Editing a minibinder against a Paenibacillus carbohydrate-binding module protein

The target was the glycosyl hydrolase family 98 putative carbohydrate-binding module domain-containing protein from Paenibacillus.

Target sequence: MLGKVKSFIFGFFACLLITGTSAYAMEPTMAGIYLRKITYMFDGIEKKPPQGSEGFIYQGSIYVPLRFVSKSLNKDIEWDDAKSTVWIGKGNADDYFSHQIPTRVEGDLKFEIGVANIGGNKYSHRGYKVSFPEKGNQGMLQFNLAGQYSKFDGFVGIDEYTKNSTALGTLKIIGDNRELLSFTNLKGGDQPKRFEVDLSGVSTLQILYTRDTGSDLTIDIADAILHHK

Starting binder: MKFPIIIDGKEDGYYYTVIITFDEDGNPIKLSIYIYKENDKSKKKKLALDMSVDEDGEPSMLAIEYKIALKILKALGLL

Folding the sequences together gives this model.
């Protein structure tokens, strides 16, 4: 129970580092299967799995060699043993920034992990949408990356919710107390700005948010990815 | 079917309620923190943090009072 709740909270972090393989992961489960020949047709063309990787039937369901099917559909696949996760397509070794939660906040910032919209552009992955308290024009979100990542990229801009704001925003990306990138004069209604920063060796990521006036302003980091080394 | 876990307490001058909701397999899918200040005569709880994941594992979060929410999670050994 406690471990599952801790894993739920830590699941917003890129990687759950639980010391020791679980006894579940180290002890195989015995299962009875029905072996029979299975034919795989892809758009009318038969493809065969590698020898020794045939599919099987278990409890009335067909279990297929996942890597074979993914490759046959021209999709990359990766197994993440630490997360017990299969990634199909892009982003398999990468963590979306929206899966991170801040470990420290300054300036009483309010934030949402949700659907971002910058300049009319919607994003397929959830973004970090940060707003200011009624009084206060500066704040910071801190993330403990533990040196796991080599690159951070995505889009920055003002959320459509505050497109008519008269405030101008500043966003700074800081790694281990060094400024890596800054955006100034972020204005509602502008198109998103792409960023890419090197995170090699960065343990602590800080994002500093500033508005130049007290007008409502929501600053987004959208479709952002933390790339593993 | 799992019932939610409800934890009441006090931290840093706030009374709080943490509500943890689970799916049918016992996996947590939502965590909410409600607070009110110890000296608040109304004693009306307000949302400080709402965290959830959907069936595809996509997170949603609304953080209104994140500083106190972090302290509460740390005090409970959840973070």
């Amino acid at each position: 129970m406690l471990g599952k709740v801790k894993s739920f909270i830590f699941g917003f972090f890129a990687c759950l580092l639980i010391t020791g393989t679980s006894a579940y992961a180290m002890e195989p489960t015995m299962a009875g299967i029905y072996l029979r020949k299975i034919t795989y047709m892809f758009d009318g063309i038969e493809k065969k799995p590698p020898q020794g990787s045939e599919g099987f039937i278990y409890q009335g369901s067909i279990y297929v060699p996942l890597r074979f099917v993914s490759k046959s559909l021209n999709k990359d696949i990766e197994w993440d043993d630490a997360k017990s996760t299969v990634w199909i397509g892009k982003g398999n070794a990468d963590d979306y920034f929206s899966h991170q939660i801040p470990t420290r906040v300054e300036g009483d910032l309010k934030f949402e992990i949700g659907v971002a919209n910058i300049g009319g552009n919607k994003y397929s992955h959830r973004g970090y949408k940060v707003s200011f308290p009624e009084k206060g024009n500066q704040g910071m979100l801190q993330f403990n990356l533990a040196g796991q990542y080599s690159k951070f990229d995505g889009f920055v801009g003002i959320d459509e919710y505050t497109k008519n704001s008269t405030a101008l925003g500043t966003l700074k990306i800081i790694g281990d107390n060094r400024e890596l990138l800054s955006f100034t004069n972020l204005k509602g209604g502008d198109q998103p700005k792409r960023f890419e920063v090197d995170l090699s060796g960065v343990s602590t990521l800080q994002i500093l948010y500033t508005r130049d006036t007290g007008s409502d302003l929501t600053i987004d980091i959208a479709d952002a990815i933390l790339h593993h080394k | 079917m799992k019932f939610p876990i409800i934890i009441d307490g006090k931290e840093d001058g706030y009374y709080y309620t943490v509500i943890i909701t689970f799916d049918e397999d016992g996996n947590p899918i939502k965590l909410s923190i409600y607070i009110y200040k110890e000296n608040d005569k109304s004693k009306k709880k307000k949302l400080a943090l709402d965290m959830s994941v959907d069936e595809d594992g996509e997170p949603s979060m609304l953080a209104i009072e994140y500083k106190i929410a972090l302290k509460i999670l740390k005090a409970l050994g959840l973070l």

All structures and binding effects described here were computed, and however reasonable they look, none was measured.

The first step combined M61L and L70R, and the variant was predicted to bind much worse than the starting design, which remained the parent. Binder M61, on strand 5, had lain against the target's F12, I101, F111 and I113. Leucine kept the backbone hydrogen bond to I113 but lost I101. On the binder's helix, L70 had rested against target T103, whereas arginine only grazed F13 and P102. Either loss of packing could have mattered.

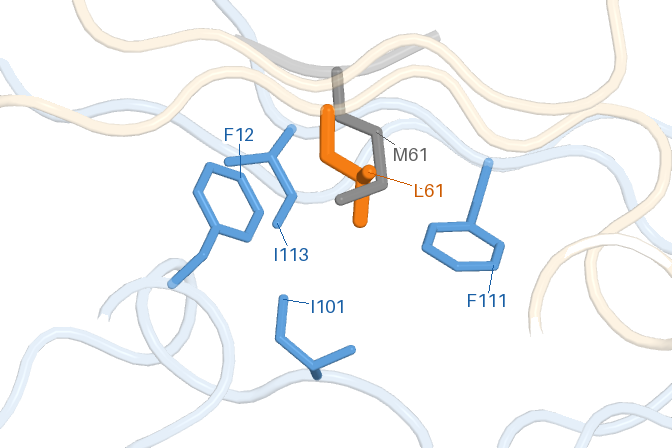
M61L with target F12, I101, F111 and I113; in the close-ups the old side chain is gray, the new one orange and the target's residues blue. Each close-up shows one of several predicted models, with close polar atoms joined by dashes; the text goes by what most predictions agree on, which may be fewer bonds.

K30L left predicted binding about the same and was not kept. Lysine and leucine alike only brushed target F8 from strand 3, so the added hydrophobicity apparently had little to work with. A hydrogen bond appeared between binder E58 and target H99, without evident benefit.

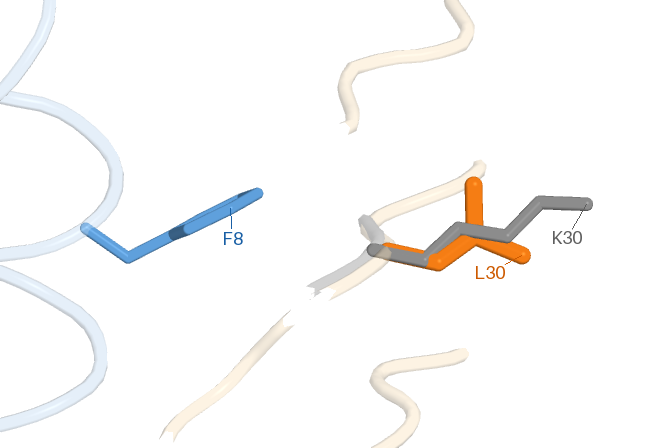
K30L beside target F8.

With M51A and M61Q together, the design was predicted to bind far worse, and it could not be placed reliably on the target. In the parent, M51 on strand 4 touched the target's F8, I9 and F12, and M61 shared F12. Shortening one methionine and making the other polar probably stripped this oily patch of suitable partners, though their separate effects were unknown.

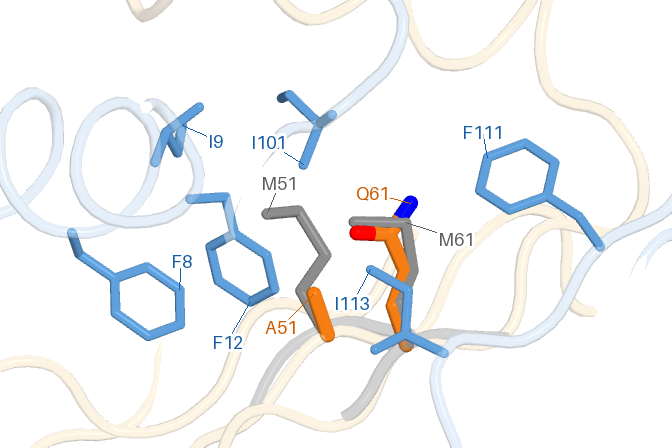
M61Q and M51A laid onto the parent's pose, with target F8, I9, F12, I101, F111 and I113.

A63K alone gave a design predicted to bind much worse, again without a dependable pose. Binder A63 had hydrogen-bonded backbone to backbone with target F111 while also nestling against that residue. Such strand pairing holds two chains close together, and a long, charged lysine probably could not fit where a methyl group had been.

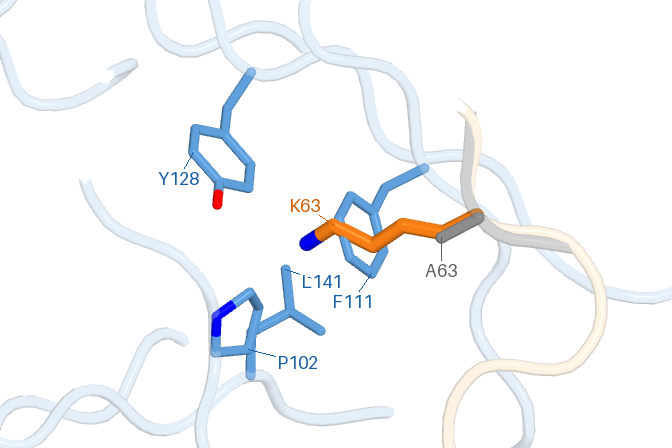
A63K laid onto the parent's pose, with target P102, F111, Y128 and L141.

The next step paired P28W with A63F and was predicted to bind far worse. No trustworthy complex emerged. Binder P28 had sat in a loop against the target's K4, V5 and F8. Phenylalanine at 63 was hydrophobic, so the result fitted a shortage of room there, but the bulky tryptophan could also have been responsible.

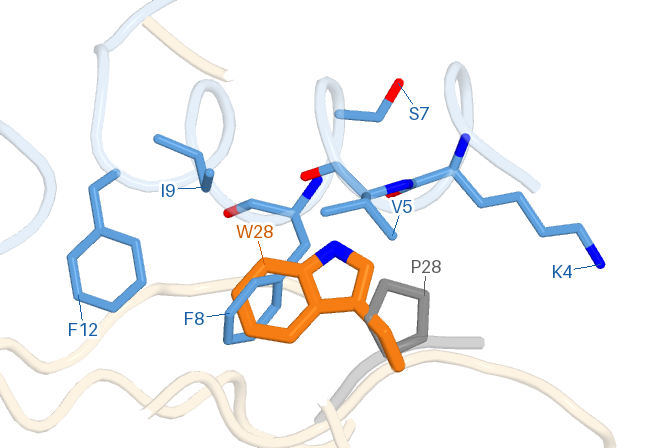
P28W laid onto the parent's pose, with target K4, V5, S7, F8, I9 and F12.

M61Q with L78F was also predicted to bind much worse, leaving the binder's placement uncertain. L78, near the binder's end, had contacted target V5 and I9, and a rigid ring might have fitted less well. Glutamine resembles methionine in length, but its amide needs hydrogen-bond partners that the hydrophobic side chains around position 61 could not offer. It was a plausible cause, although never tested alone.

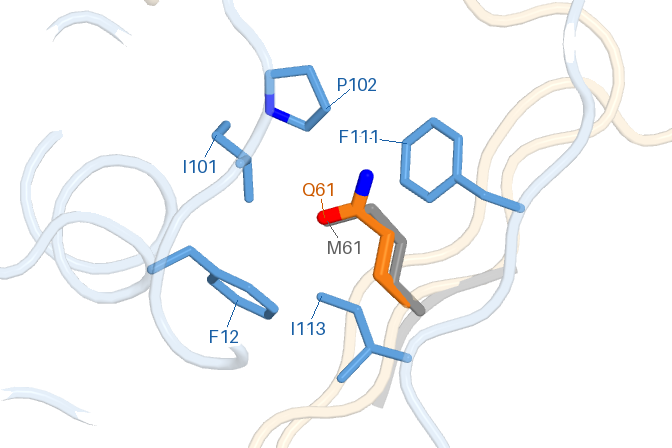
M61Q laid onto the parent's pose, with target F12, I101, P102, F111 and I113.

After P59Q and L70Q, the binder was predicted to bind worse, so the starting design stayed the parent. Q59 retained proline's contact with target F12 and its backbone hydrogen bond to R126, but exchanged packing against H99 for a hydrogen bond to the backbone of G11. Binder Q70 only skimmed target P102 and T103. The new polar bond seemingly did not repay the lost packing, or perhaps the loss of proline's rigidity.

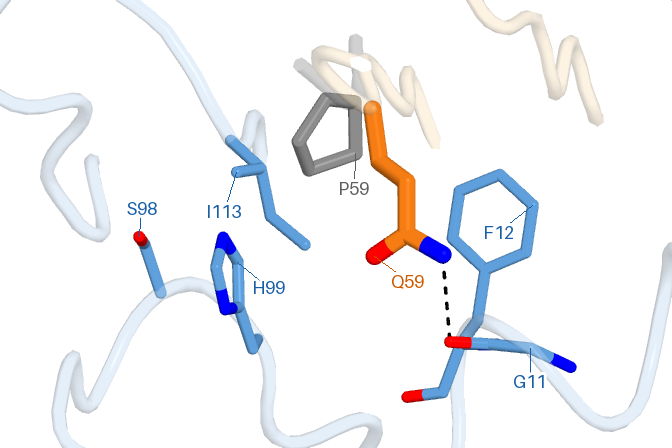
P59Q with target G11, F12, S98, H99 and I113.

The combination of N27D and A63V was predicted to bind far worse and yielded no reliable pose. The binder's loop residue N27 had hardly reached target K4, which made valine the likelier, though unproven, cause. Even a modest branched side chain may have crowded target F111, in keeping with the other replacements of A63.

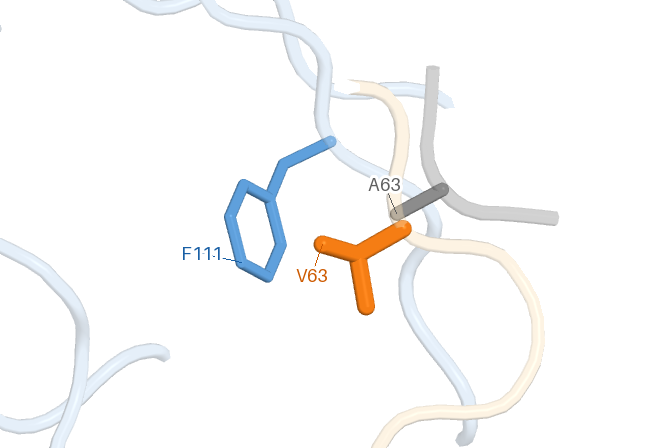
A63V beside target F111.

Y36R and K74R together were predicted to bind better, and this design became the parent. Position 36, on strand 3, had no lasting target contact before or after. On the helix, K74 had only grazed target T103, whereas R74 hydrogen-bonded to its backbone. Arginine's long reach and guanidinium group suit an exposed carbonyl, making this the visible explanation, but an indirect contribution from R36 could not be excluded.

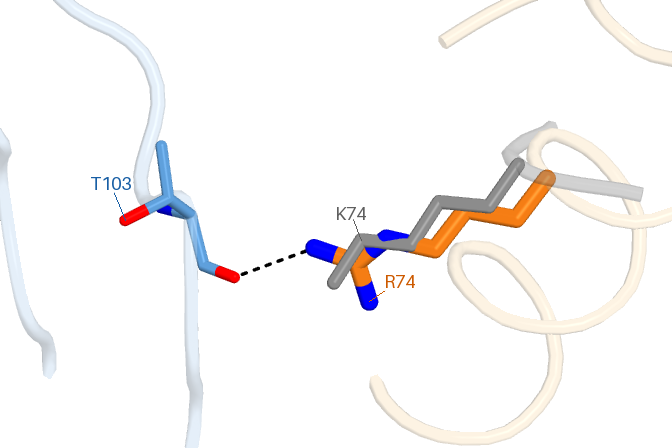
K74R beside target T103.

I20M with E58L was predicted to bind much worse than this new parent and was dropped. Methionine preserved isoleucine's contact with target V5. Binder E58 had made a backbone hydrogen bond to target R126, but L58 scarcely met that arginine, and binder S60 lost its bond to it too. Removing an acid beside a positive charge may have loosened this stretch of strand 5, despite a new bond from binder D25 to target K4.

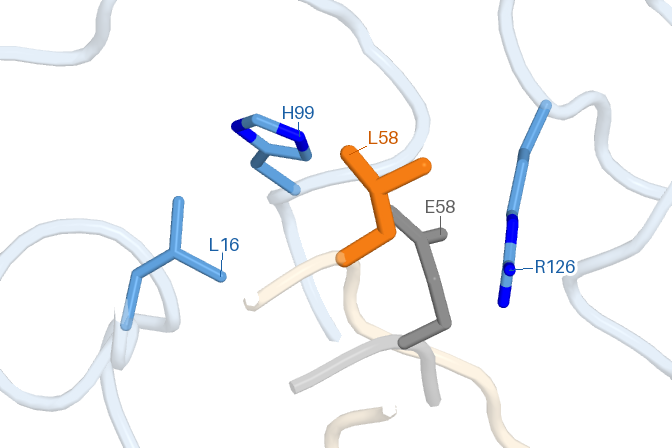
E58L with target L16, H99 and R126.

Y66F removed just a hydroxyl, yet the variant was predicted to bind far worse. From the binder's helix, Y66 had hydrogen-bonded to the backbone of target P102 and leaned against P102, V105 and F111. Phenylalanine kept V105 and F111 but traded P102 for F13 and I101. The bonds from binder R74 to target T103 and from binder E58 to target R126 also vanished, suggesting that the hydroxyl had helped position the wider interface.

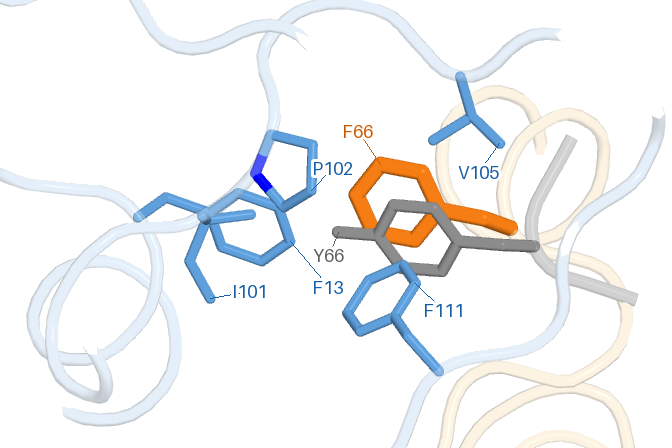
Y66F with target F13, I101, P102, V105 and F111.

The design carrying V53K and L79M was predicted to bind better and took over as the parent. On strand 4, K53 kept valine's contact with target F12 but gave up F8. At the binder's terminus, L79 had touched target F10 in the parent, while M79 reached I9, F13 and I101. The flexible methionine may have settled better among these hydrophobic residues, though neither edit was isolated. The gain came even though binder S60 lost its hydrogen bond to target R126.

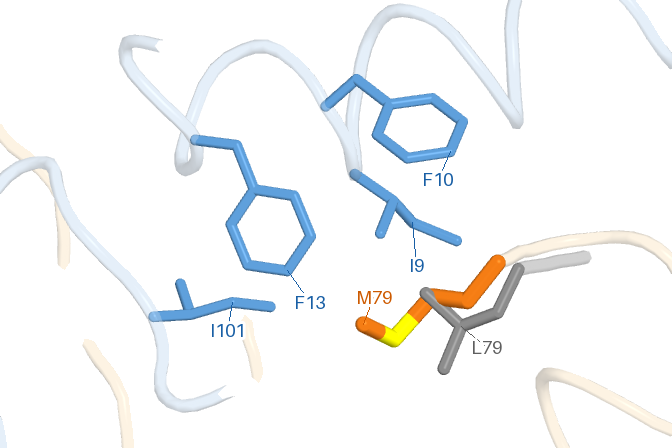
L79M with target I9, F10, F13 and I101.

Tried by itself, M61L was predicted to bind worse and was discarded. Leucine held on to target F111 and I113, including the backbone bond, but lost F12 and I101, and binder K53 also parted from F12. Hydrophobicity alone was evidently insufficient; methionine's longer, unbranched chain probably reached across the site more effectively.

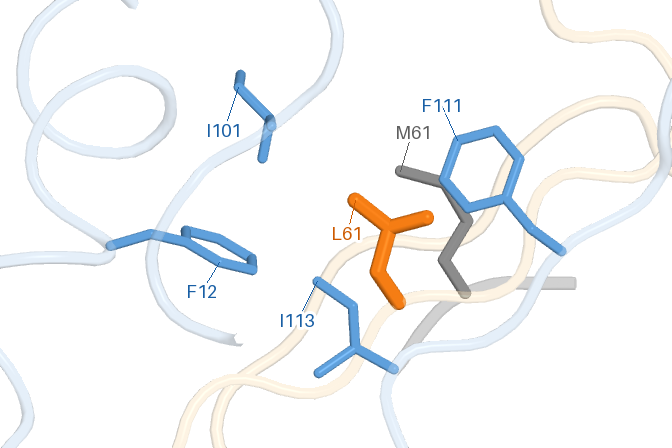
M61L with target F12, I101, F111 and I113.

M51W was predicted to bind better and was carried forward. Binder M51 had contacted the target's F8, I9, F12 and I101, whereas tryptophan retained only I101. Binder M61 also lost target F12, and binder M79 lost target I101. The broad indole may have covered I101 more snugly, but these shrinking contacts did not themselves explain the gain.

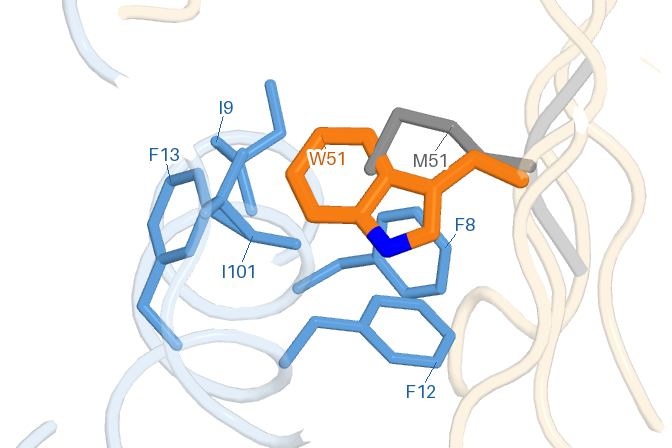
M51W with target F8, I9, F12, F13 and I101.

K30R made no appreciable difference to predicted binding, and the parent was retained. Neither side chain had a steady contact with the target, consistent with the indifference to leucine at this position earlier.

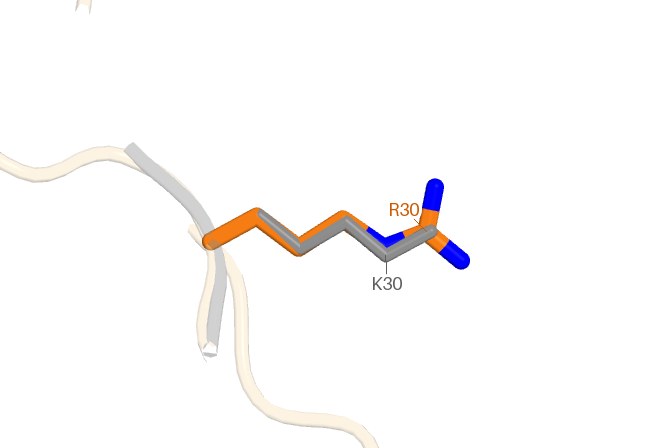
K30R with the old binder laid onto the new pose, and no target residue close enough to be drawn.

The best design overall carried Y36R, M51W, V53K, K74R and L79M. It had a confidently modelled interface and was predicted to bind far better than the start.

Final binder: MKFPIIIDGKEDGYYYTVIITFDEDGNPIKLSIYIRKENDKSKKKKLALDWSKDEDGEPSMLAIEYKIALKILRALGLM

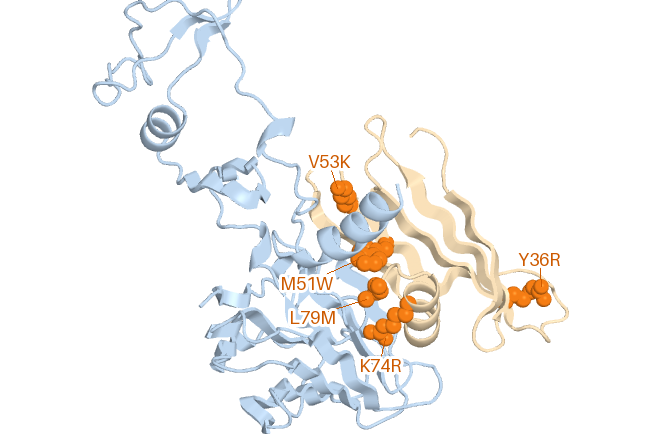
The whole final complex, with the target pale blue, the binder pale orange and the side chains that differ from the start as orange spheres.

The predictions favored a binder whose strand paired with target F111 and I113, with a tiny alanine at 63 and a flexible methionine at 61 reaching target I101. Tryptophan at 51 added a large hydrophobic neighbor for I101. From the helix, Y66 needed its hydroxyl for the target's P102 backbone while its ring met V105 and F111, and R74 offered a donor to the backbone of T103. Around target R126 and H99, the favored design kept a polar stretch: D54 formed a salt bridge with R126, E58 hydrogen-bonded to both residues, P59 rested against H99, and S60 once more bonded to R126.

Contacts with the target's hydrophobic N-terminal stretch shifted between designs and were absent from the final interface, so they looked less dependable, and binder position 30 offered little. The predictions argued against enlarging A63, replacing M61 with leucine or removing the hydroxyl of Y66. Less certainly, because these edits came in pairs, they also disfavored glutamine at 59 or 61, polar replacements for L70 and leucine in place of E58.